# Minibinder variants against the KH domain of ribosomal protein uS3

The target is the KH type-2 domain of small ribosomal subunit protein uS3 from Syntrophobacter fumaroxidans.

Target sequence: IRDYIKARLYHAGIAKVEIERAANKVKIRIFTARPGIVIGKKGAEIETLRRDLERKFKREILIDIQEVR

Starting binder sequence: SPDDLEYLLEKVFIVEDEDGILTVTLVVARDEDGRVVVLIYIRDEDGNLRVAIFVLTDDPLESVKEAIEAFGQPRLEEIIERMANEIEEVLNQ

Structure prediction before any mutation:
């Protein structure tokens, strides 16, 4: 999961990816210098990522994007 | 495509406490599989942005509460019920 996210979001300046797994849920916190690039217009880009992760890993996915400076 | 989301609600909440003002935007959408997707945008007075995105489960209150707790945002606890009520209202219309 972590390597896939880092590869997918390389251009957004990913500082850290934290992953917590519990039962059928995966909670992903992404620290980025460029949250707008990760989120996309009206959240479209981050929803695409969430859906792709859900399909690939067959888990409920919750994503938290946090800006870092 | 980015157009695969059907946007159902966008509502802004202001949270003010001893640490300052947070502007919280609740977005509710339906994805291509018909599931409800919730986005919560949180912006502080310095302009720092945090965004949570998750799929709504059977209980909107529990879903929002889990998201807030998972992201360690205790400042939003006072509006958890308000956000859940807004979600329930838009989905029951």
């Amino acid at each position: 999961i972590r390597d896939y996210i880092k590869a997918r979001l390389y251009h957004a300046g990913i500082a850290k990816v934290e992953i917590e797994r519990a039962a059928n849920k995966v909670k992903i916190r992404i620290f980025t210098a460029r949250p707008g690039i990760v989120i996309g217009k009206k959240g479209a880009e981050i929803e695409t990522l969430r859906r792709d992760l859900e399909r690939k890993f067959k888990r409920e996915i919750l994503i938290d994007i946090q800006e870092v400076r | 495509s980015p157009d695969d989301l059907e946007y159902l609600l966008e509502k802004v909440f202001i949270v003010e406490d001893e640490d300052g003002i947070l502007t919280v935007t609740l977005v509710v959408a339906r994805d291509e599989d018909g599931r409800v997707v919730v986005l919560i945008y949180i912006r502080d007075e310095d302009g720092n942005l945090r965004v949570a995105i998750f799929v709504l489960t059977d209980d909107p209150l529990e879903s929002v509460k889990e998201a807030i707790e998972a992201f360690g945002q205790p400042r939003l606890e006072e509006i958890i019920e308000r956000m859940a009520n807004e979600i329930e209202e838009v989905l029951n219309q």

Every structure and binding outcome described here is a computed prediction, not a measurement.

## The pairing strand and its neighbours

The first variant changes binder Val37 to Arg in strand 3 and Val51 to Ile in strand 4, and it ranks far lower than the starting design. In that parent, Val37 rests against target Glu47, while Val51 touches target Ile39 and pairs its backbone with target Ile65. The variant cannot be placed reliably on the target, so its contacts are unknown. A long charged side chain at 37 or extra bulk at 51 could be responsible, and neither mutation is kept.

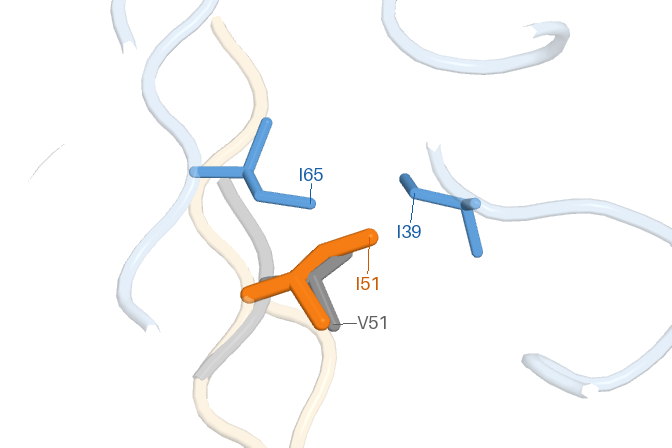
Binder Val51 to Ile beside target Ile39 and Ile65, with the old side chain in gray, the new one in orange and target residues in blue. These views use one predicted model apiece and draw its polar contacts as dashes; the text goes by what most predictions agree on, which may be fewer bonds.

Changing binder Ile53 to Tyr in strand 4, together with Phe71 to Met in helix 1, is predicted to boost binding. Tyr53 keeps the isoleucine's contacts with target Ile46, Glu47 and Ile63, including the backbone pairing with Ile63. It also reaches target Arg50 and forms a hydrogen bond to Glu47. Met71 only grazes target Arg29 and Asp64, whereas the phenylalanine lies against target Leu62, Ile63 and Asp64. The binder's N-terminal contacts shift too, with Leu5 gaining a backbone hydrogen bond to target Lys42. The tyrosine's reach is a plausible benefit, but the two mutations cannot be credited separately. This variant becomes the parent.

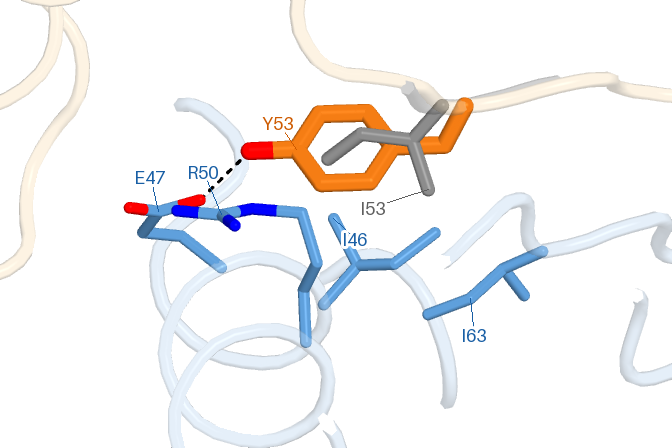
Binder Ile53 to Tyr, with target Ile46, Glu47, Arg50 and Ile63.

With Phe54 to Val in strand 4, the binder is predicted to bind much worse. Both side chains touch target Leu62, so the contacts alone do not explain the drop. A broad aromatic ring may cover that leucine more fully than a short, branched valine can. Phe54 stays.

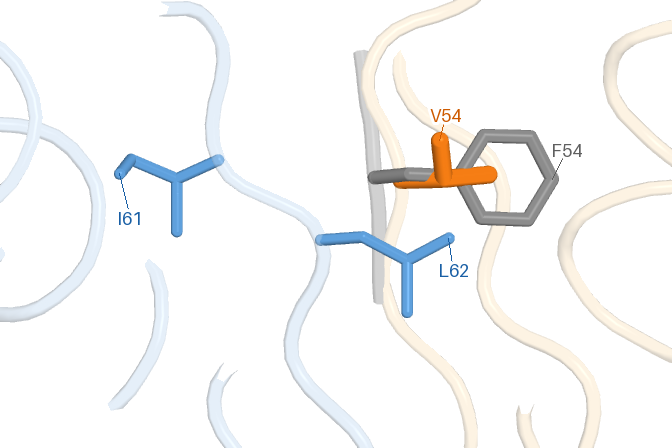
Binder Phe54 to Val, with target Ile61 and Leu62.

The predicted effect of binder Tyr53 to Asp is strongly negative. Aspartate retains the backbone pairing and the contact with target Ile46, and even forms a salt bridge with target Arg50. However, it gives up the ring's wider packing and puts a negative charge beside target Glu47. The binder's N-terminus also loses contacts with target Lys42 and Gly43. The salt bridge apparently cannot make up for lost nonpolar surface and charge repulsion, and the parent keeps Tyr53.

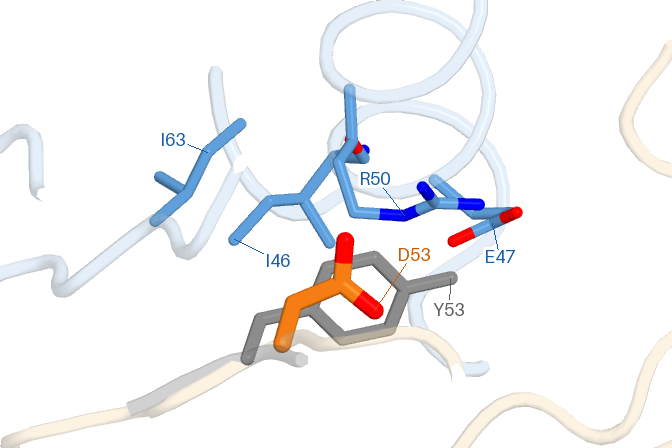
Binder Tyr53 to Asp, with target Ile46, Glu47, Arg50 and Ile63.

A variant with binder Arg50 to Lys and Ala52 to Tyr, both in strand 4, is far less likely to bind, by the model. Lysine preserves the salt bridge to target Asp64 but lacks the arginine's hydrogen bond and packing with target Gln66. Ala52 makes only glancing contact with target Ile63, while Tyr52 lies against Asp64. Binder Ala70 also loses its contacts with target Arg29 and Leu62, which suggests that the new ring may displace the binder helix. Either mutation could account for the loss, and both are dropped.

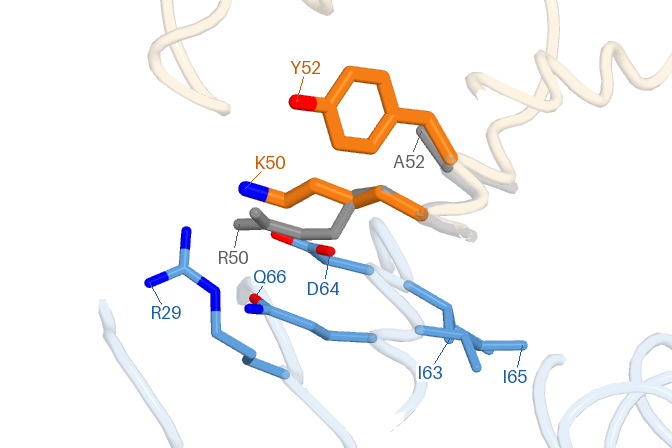
Binder Arg50 to Lys and Ala52 to Tyr, with target Arg29, Ile63, Asp64, Ile65 and Gln66.

## Along the target's sheet

Binder Ala67 to Leu, in helix 1, is predicted to diminish binding sharply. Leucine makes fuller contact with target Leu62, which the alanine only brushes. In exchange, binder Ala70 loses contact with Leu62, binder Arg50 loses its hydrogen bond to target Gln66, and binder Tyr41 leaves target Ile39. The added bulk seems to disturb the fit of the surrounding interface, so Ala67 remains.

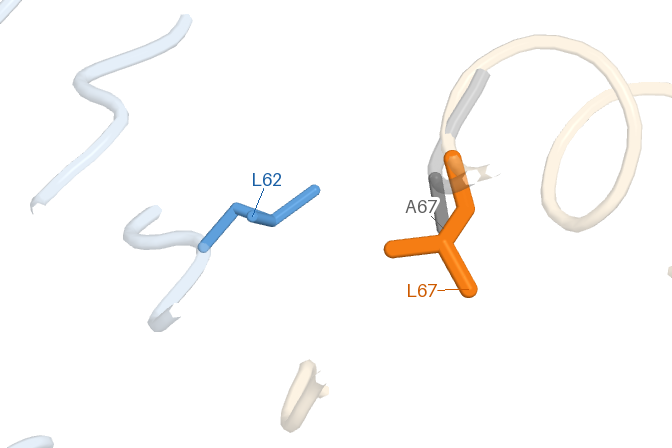
Binder Ala67 to Leu, with target Leu62.

Changing Thr57 to Lys, in the binder loop after strand 4, leaves predicted binding about the same. The threonine scarcely reaches target Glu60, whereas lysine lies against it and forms a salt bridge. The lysine also comes close to the like charge of target Lys25, and binder Arg50 loses its hydrogen bond to target Gln66. These effects may cancel, and the mutation is not carried forward.

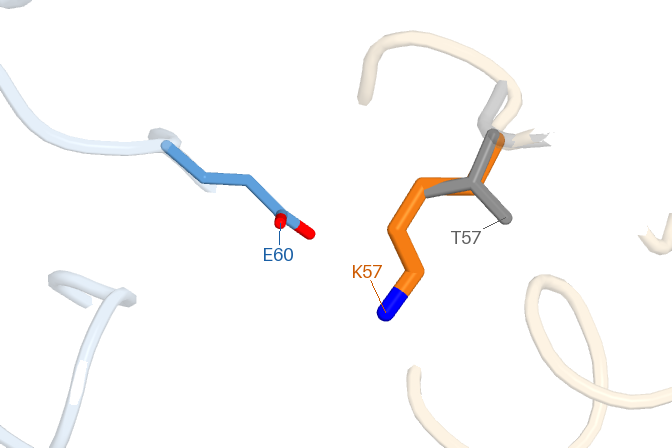
Binder Thr57 to Lys, with target Glu60.

Binder Leu39 to Val in strand 3, combined with Met71 to Asn in helix 1, ranks far lower. In the parent, both positions touch the target only lightly, Leu39 at target Ile39 and Met71 at target Arg29 and Asp64. The variant has no dependable binding arrangement to inspect. Shorter or more polar side chains might weaken the binder's own packing, but the contacts do not establish a cause. The parent is unchanged.

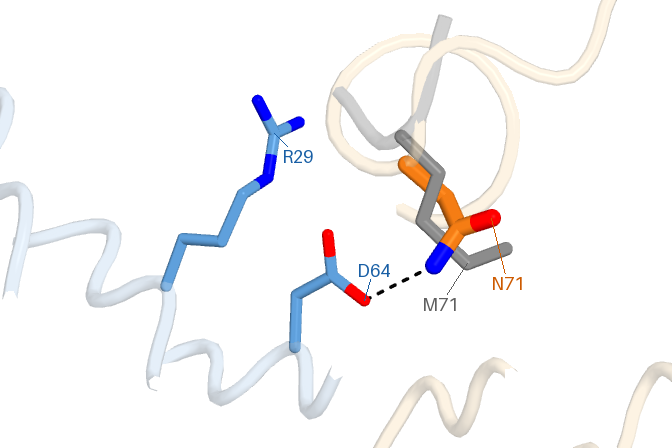
Binder Met71 to Asn, with target Arg29 and Asp64.

For binder Arg50 to Asp with Val51 to Gln, the predicted effect is strongly negative. The model again fails to settle on a placement. In the parent, binder Arg50 engages target Asp64 and Gln66, and Val51 meets target Ile39. Aspartate would face a like charge at Asp64, and glutamine would bring a polar amide to a nonpolar contact. Either mismatch may matter, and neither mutation is retained.

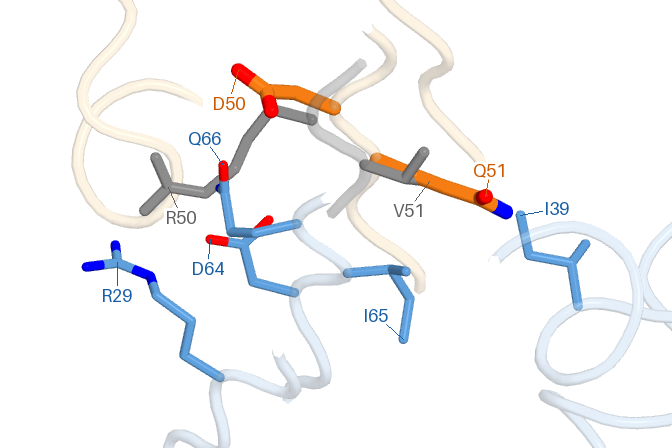
Binder Arg50 to Asp and Val51 to Gln, with target Arg29, Ile39, Asp64, Ile65 and Gln66.

With Leu39 to Met in strand 3 and Ala70 to Phe in helix 1, the binder is predicted to bind better. Ala70 offers a contact with target Leu62 and hydrogen bonds from its backbone to target Lys27 and Arg29. Phe70 keeps the bond to Arg29 and spreads across target Glu20, Lys27, Ile28, Arg29, Leu62 and Asp64. Nearby, binder Glu66 gains a salt bridge with Lys27. A ring can suit such a charged surface because lysine and arginine have long nonpolar stems. Met39 has no persistent target contact, so Phe70 is the likelier contributor, although it is not tested alone. Both mutations pass into the new parent.

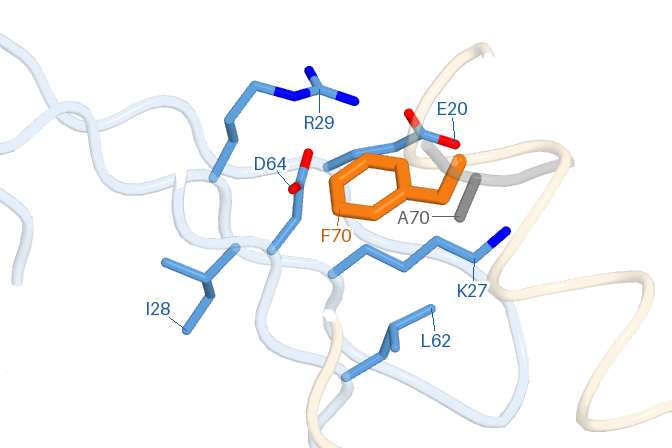
Binder Ala70 to Phe, with target Glu20, Lys27, Ile28, Arg29, Leu62 and Asp64.

## Facing the target's helix

Binder Arg35 to Asp and Val37 to His, both in strand 3, together make little difference to the ranking. Arg35 forms a salt bridge with target Glu54 but sits near the like charges of target Arg50 and Arg51. Asp35 makes no lasting contact, so an attraction and a repulsion disappear together and may offset each other. His37 rests against target Glu47, which the valine only skims in this parent. Neither mutation is adopted.

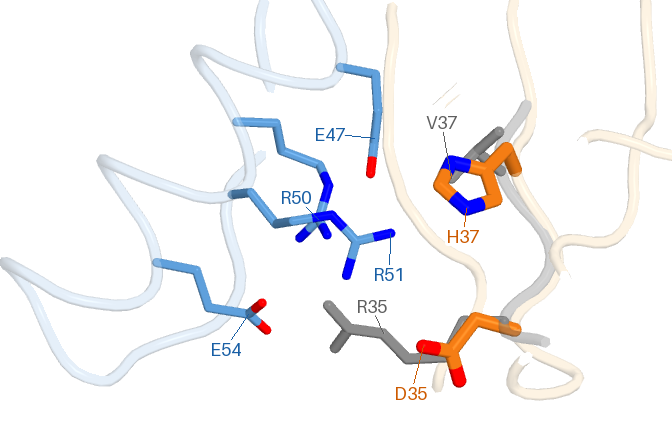
Binder Arg35 to Asp and Val37 to His, with target Glu47, Arg50, Arg51 and Glu54.

A variant carrying binder Leu22 to Phe in strand 2 and Tyr53 to Leu is predicted to bind about as well as the parent. Position 22 has no consistent target contact with either side chain. Leu53 lacks the tyrosine's hydrogen bond to target Glu47, but still covers target Ile46, Glu47 and Arg50 and pairs with target Ile63. This suggests that nonpolar coverage matters more here than the hydroxyl does. The parent keeps Leu22 and Tyr53.

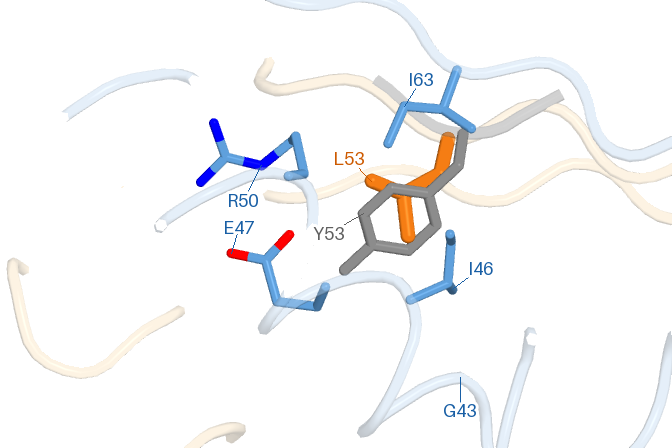
Binder Tyr53 to Leu, with target Gly43, Ile46, Glu47, Arg50 and Ile63.

Combining binder Tyr53 to Asn with Phe70 to Gly is predicted to diminish binding greatly. Asn53 still touches target Ile46 and forms a hydrogen bond to target Glu47, but no longer lies against Glu47 or target Arg50. Gly70 makes backbone hydrogen bonds to target Lys27 and Arg29 with none of the ring's packing. Hydrogen bonds survive at both sites, which points to lost side-chain coverage as the cost, though the share of each site is unknown. Both aromatic residues stay.

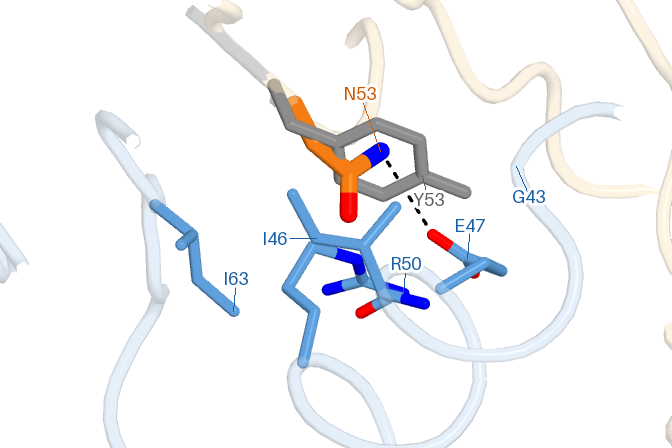
Binder Tyr53 to Asn, with target Gly43, Ile46, Glu47, Arg50 and Ile63.

The single binder mutation Asp31 to Asn, in strand 2, ranks higher than the parent. Aspartate forms a salt bridge with target Arg50 but lies close to the negative charge of target Glu47. Asparagine, similar in size but neutral, gives up that bridge and instead nestles against Glu47 with a hydrogen bond. Binder Arg35 also gains a salt bridge to target Glu60. Turning a repulsion into a hydrogen bond appears to outweigh the lost ion pair, and this variant becomes the parent.

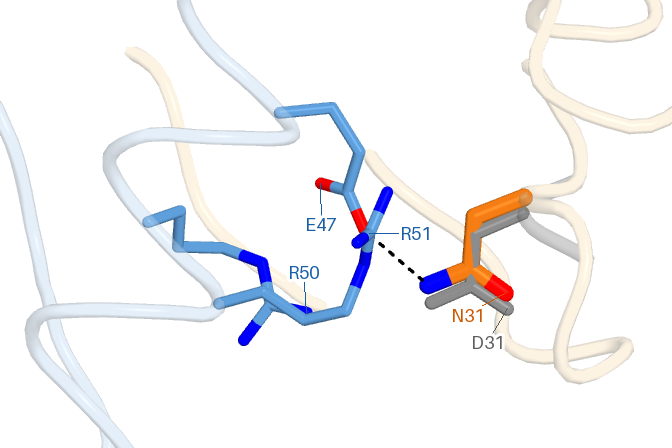
Binder Asp31 to Asn, with target Glu47, Arg50 and Arg51.

## The helix and loops around the pairing strand

Binder Ala67 to Gly has an essentially neutral predicted effect. Both residues make only marginal contact with target Leu62, and the one contact lost is between binder Thr57 and target Glu60. The alanine's methyl group therefore seems to contribute little to the interface. Ala67 is retained.

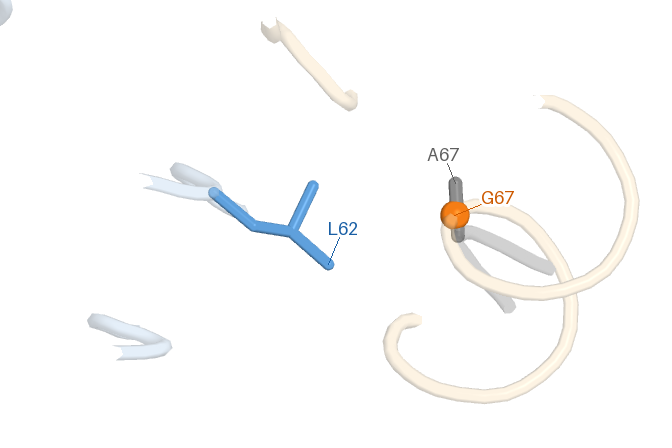
Binder Ala67 to Gly, with target Leu62.

With Asp46 to Asn, in the loop before strand 4, the binder is about as likely to bind as before, by the model. Either side chain only just reaches target Arg69, and no other contact changes. The charge is probably too peripheral to matter, unlike the one removed at binder position 31. The parent keeps Asp46.

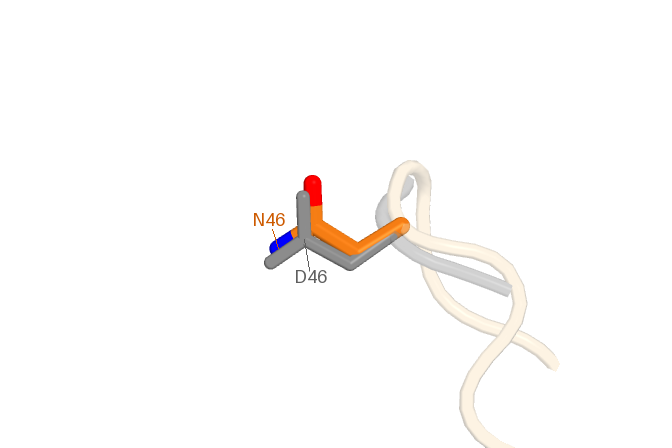
Binder Asp46 to Asn, with no target residue near enough to be drawn.

Binder Tyr53 to Leu, now paired with Thr57 to Gln, ranks roughly level with the parent. Leucine again preserves the packing against target Ile46, Glu47 and Arg50 without the hydrogen bond to Glu47. Thr57 rests on target Glu60 in this parent, while Gln57 has only faint contact with Glu60 and target Lys25. The result supports leucine as a workable alternative at 53 and suggests that position 57 is tolerant. Neither mutation is carried forward.

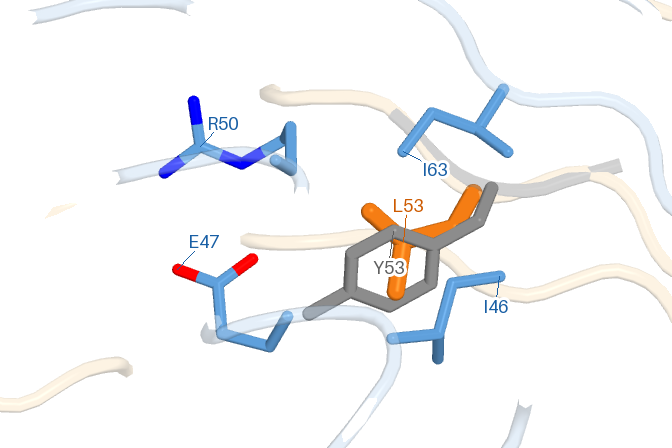
Binder Tyr53 to Leu, with target Ile46, Glu47, Arg50 and Ile63.

Changing binder Ala67 to Trp and Phe70 to Asp, both in helix 1, gives a variant that is predicted to bind worse. Trp67 makes fuller contact with target Leu62 than alanine does. Asp70 trades the ring's broad footprint for contact and a salt bridge with target Lys25. Binder Glu66 loses its hold on target Lys27, and binder Arg50 loses its hydrogen bond to target Gln66, as it does with leucine at 67. Both the missing ring and the added bulk may contribute. The drop is smaller than for Leu67 in an earlier parent, so size at 67 is unlikely to be the whole explanation. The parent stands.

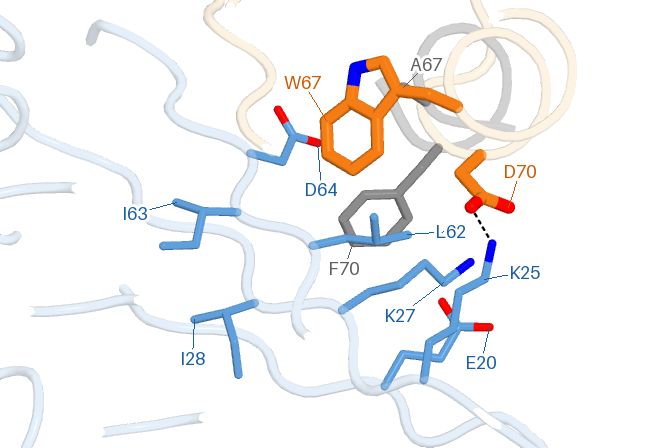
Binder Ala67 to Trp and Phe70 to Asp, with target Glu20, Lys25, Lys27, Ile28, Leu62, Ile63 and Asp64.

## The whole interface

The best design overall carries Asp31 to Asn, Leu39 to Met, Ile53 to Tyr, Ala70 to Phe and Phe71 to Met. It ranks far higher than the starting design, and its interface is predicted with confidence.

Final binder sequence: SPDDLEYLLEKVFIVEDEDGILTVTLVVARNEDGRVVVMIYIRDEDGNLRVAYFVLTDDPLESVKEAIEFMGQPRLEEIIERMANEIEEVLNQ

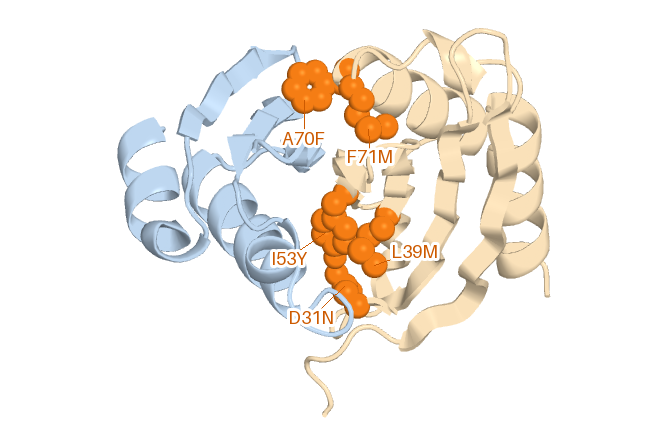
The final complex, with the target in pale blue, the binder in pale orange and the side chains that differ from the start as orange spheres.

The predictions favor a binder that extends the target's sheet, with the backbones of binder residues 49, 51 and 53 paired to target Glu67, Ile65 and Ile63. Along this strand they favor Arg at 50 for target Asp64 and Gln66, Val at 51 for target Ile39, and a small residue at 52, although these preferences come from paired mutations. Single mutations support Phe over Val at 54, against target Leu62, and Tyr over Asp at 53, against the target helix. Leu appears to serve about as well as Tyr at 53.

On one side of the strand, the higher-ranking designs lay an aromatic ring at binder position 70 across the target's sheet, with binder Glu66 pairing with target Lys25 and Lys27. On the other side, the model prefers a neutral amide at binder position 31, next to target Glu47. Binder loop positions 46 and 57 appear tolerant of the mutations tried.

The predictions argue against acidic side chains beside target Glu47, small or short polar residues at binder positions 53 and 70, and probably bulky ones at 52 and 67. They also suggest caution in shortening binder residues 39 and 71 together, despite their light target contacts. Across these variants, a new salt bridge does not appear to compensate for the loss of a well-fitted nonpolar surface.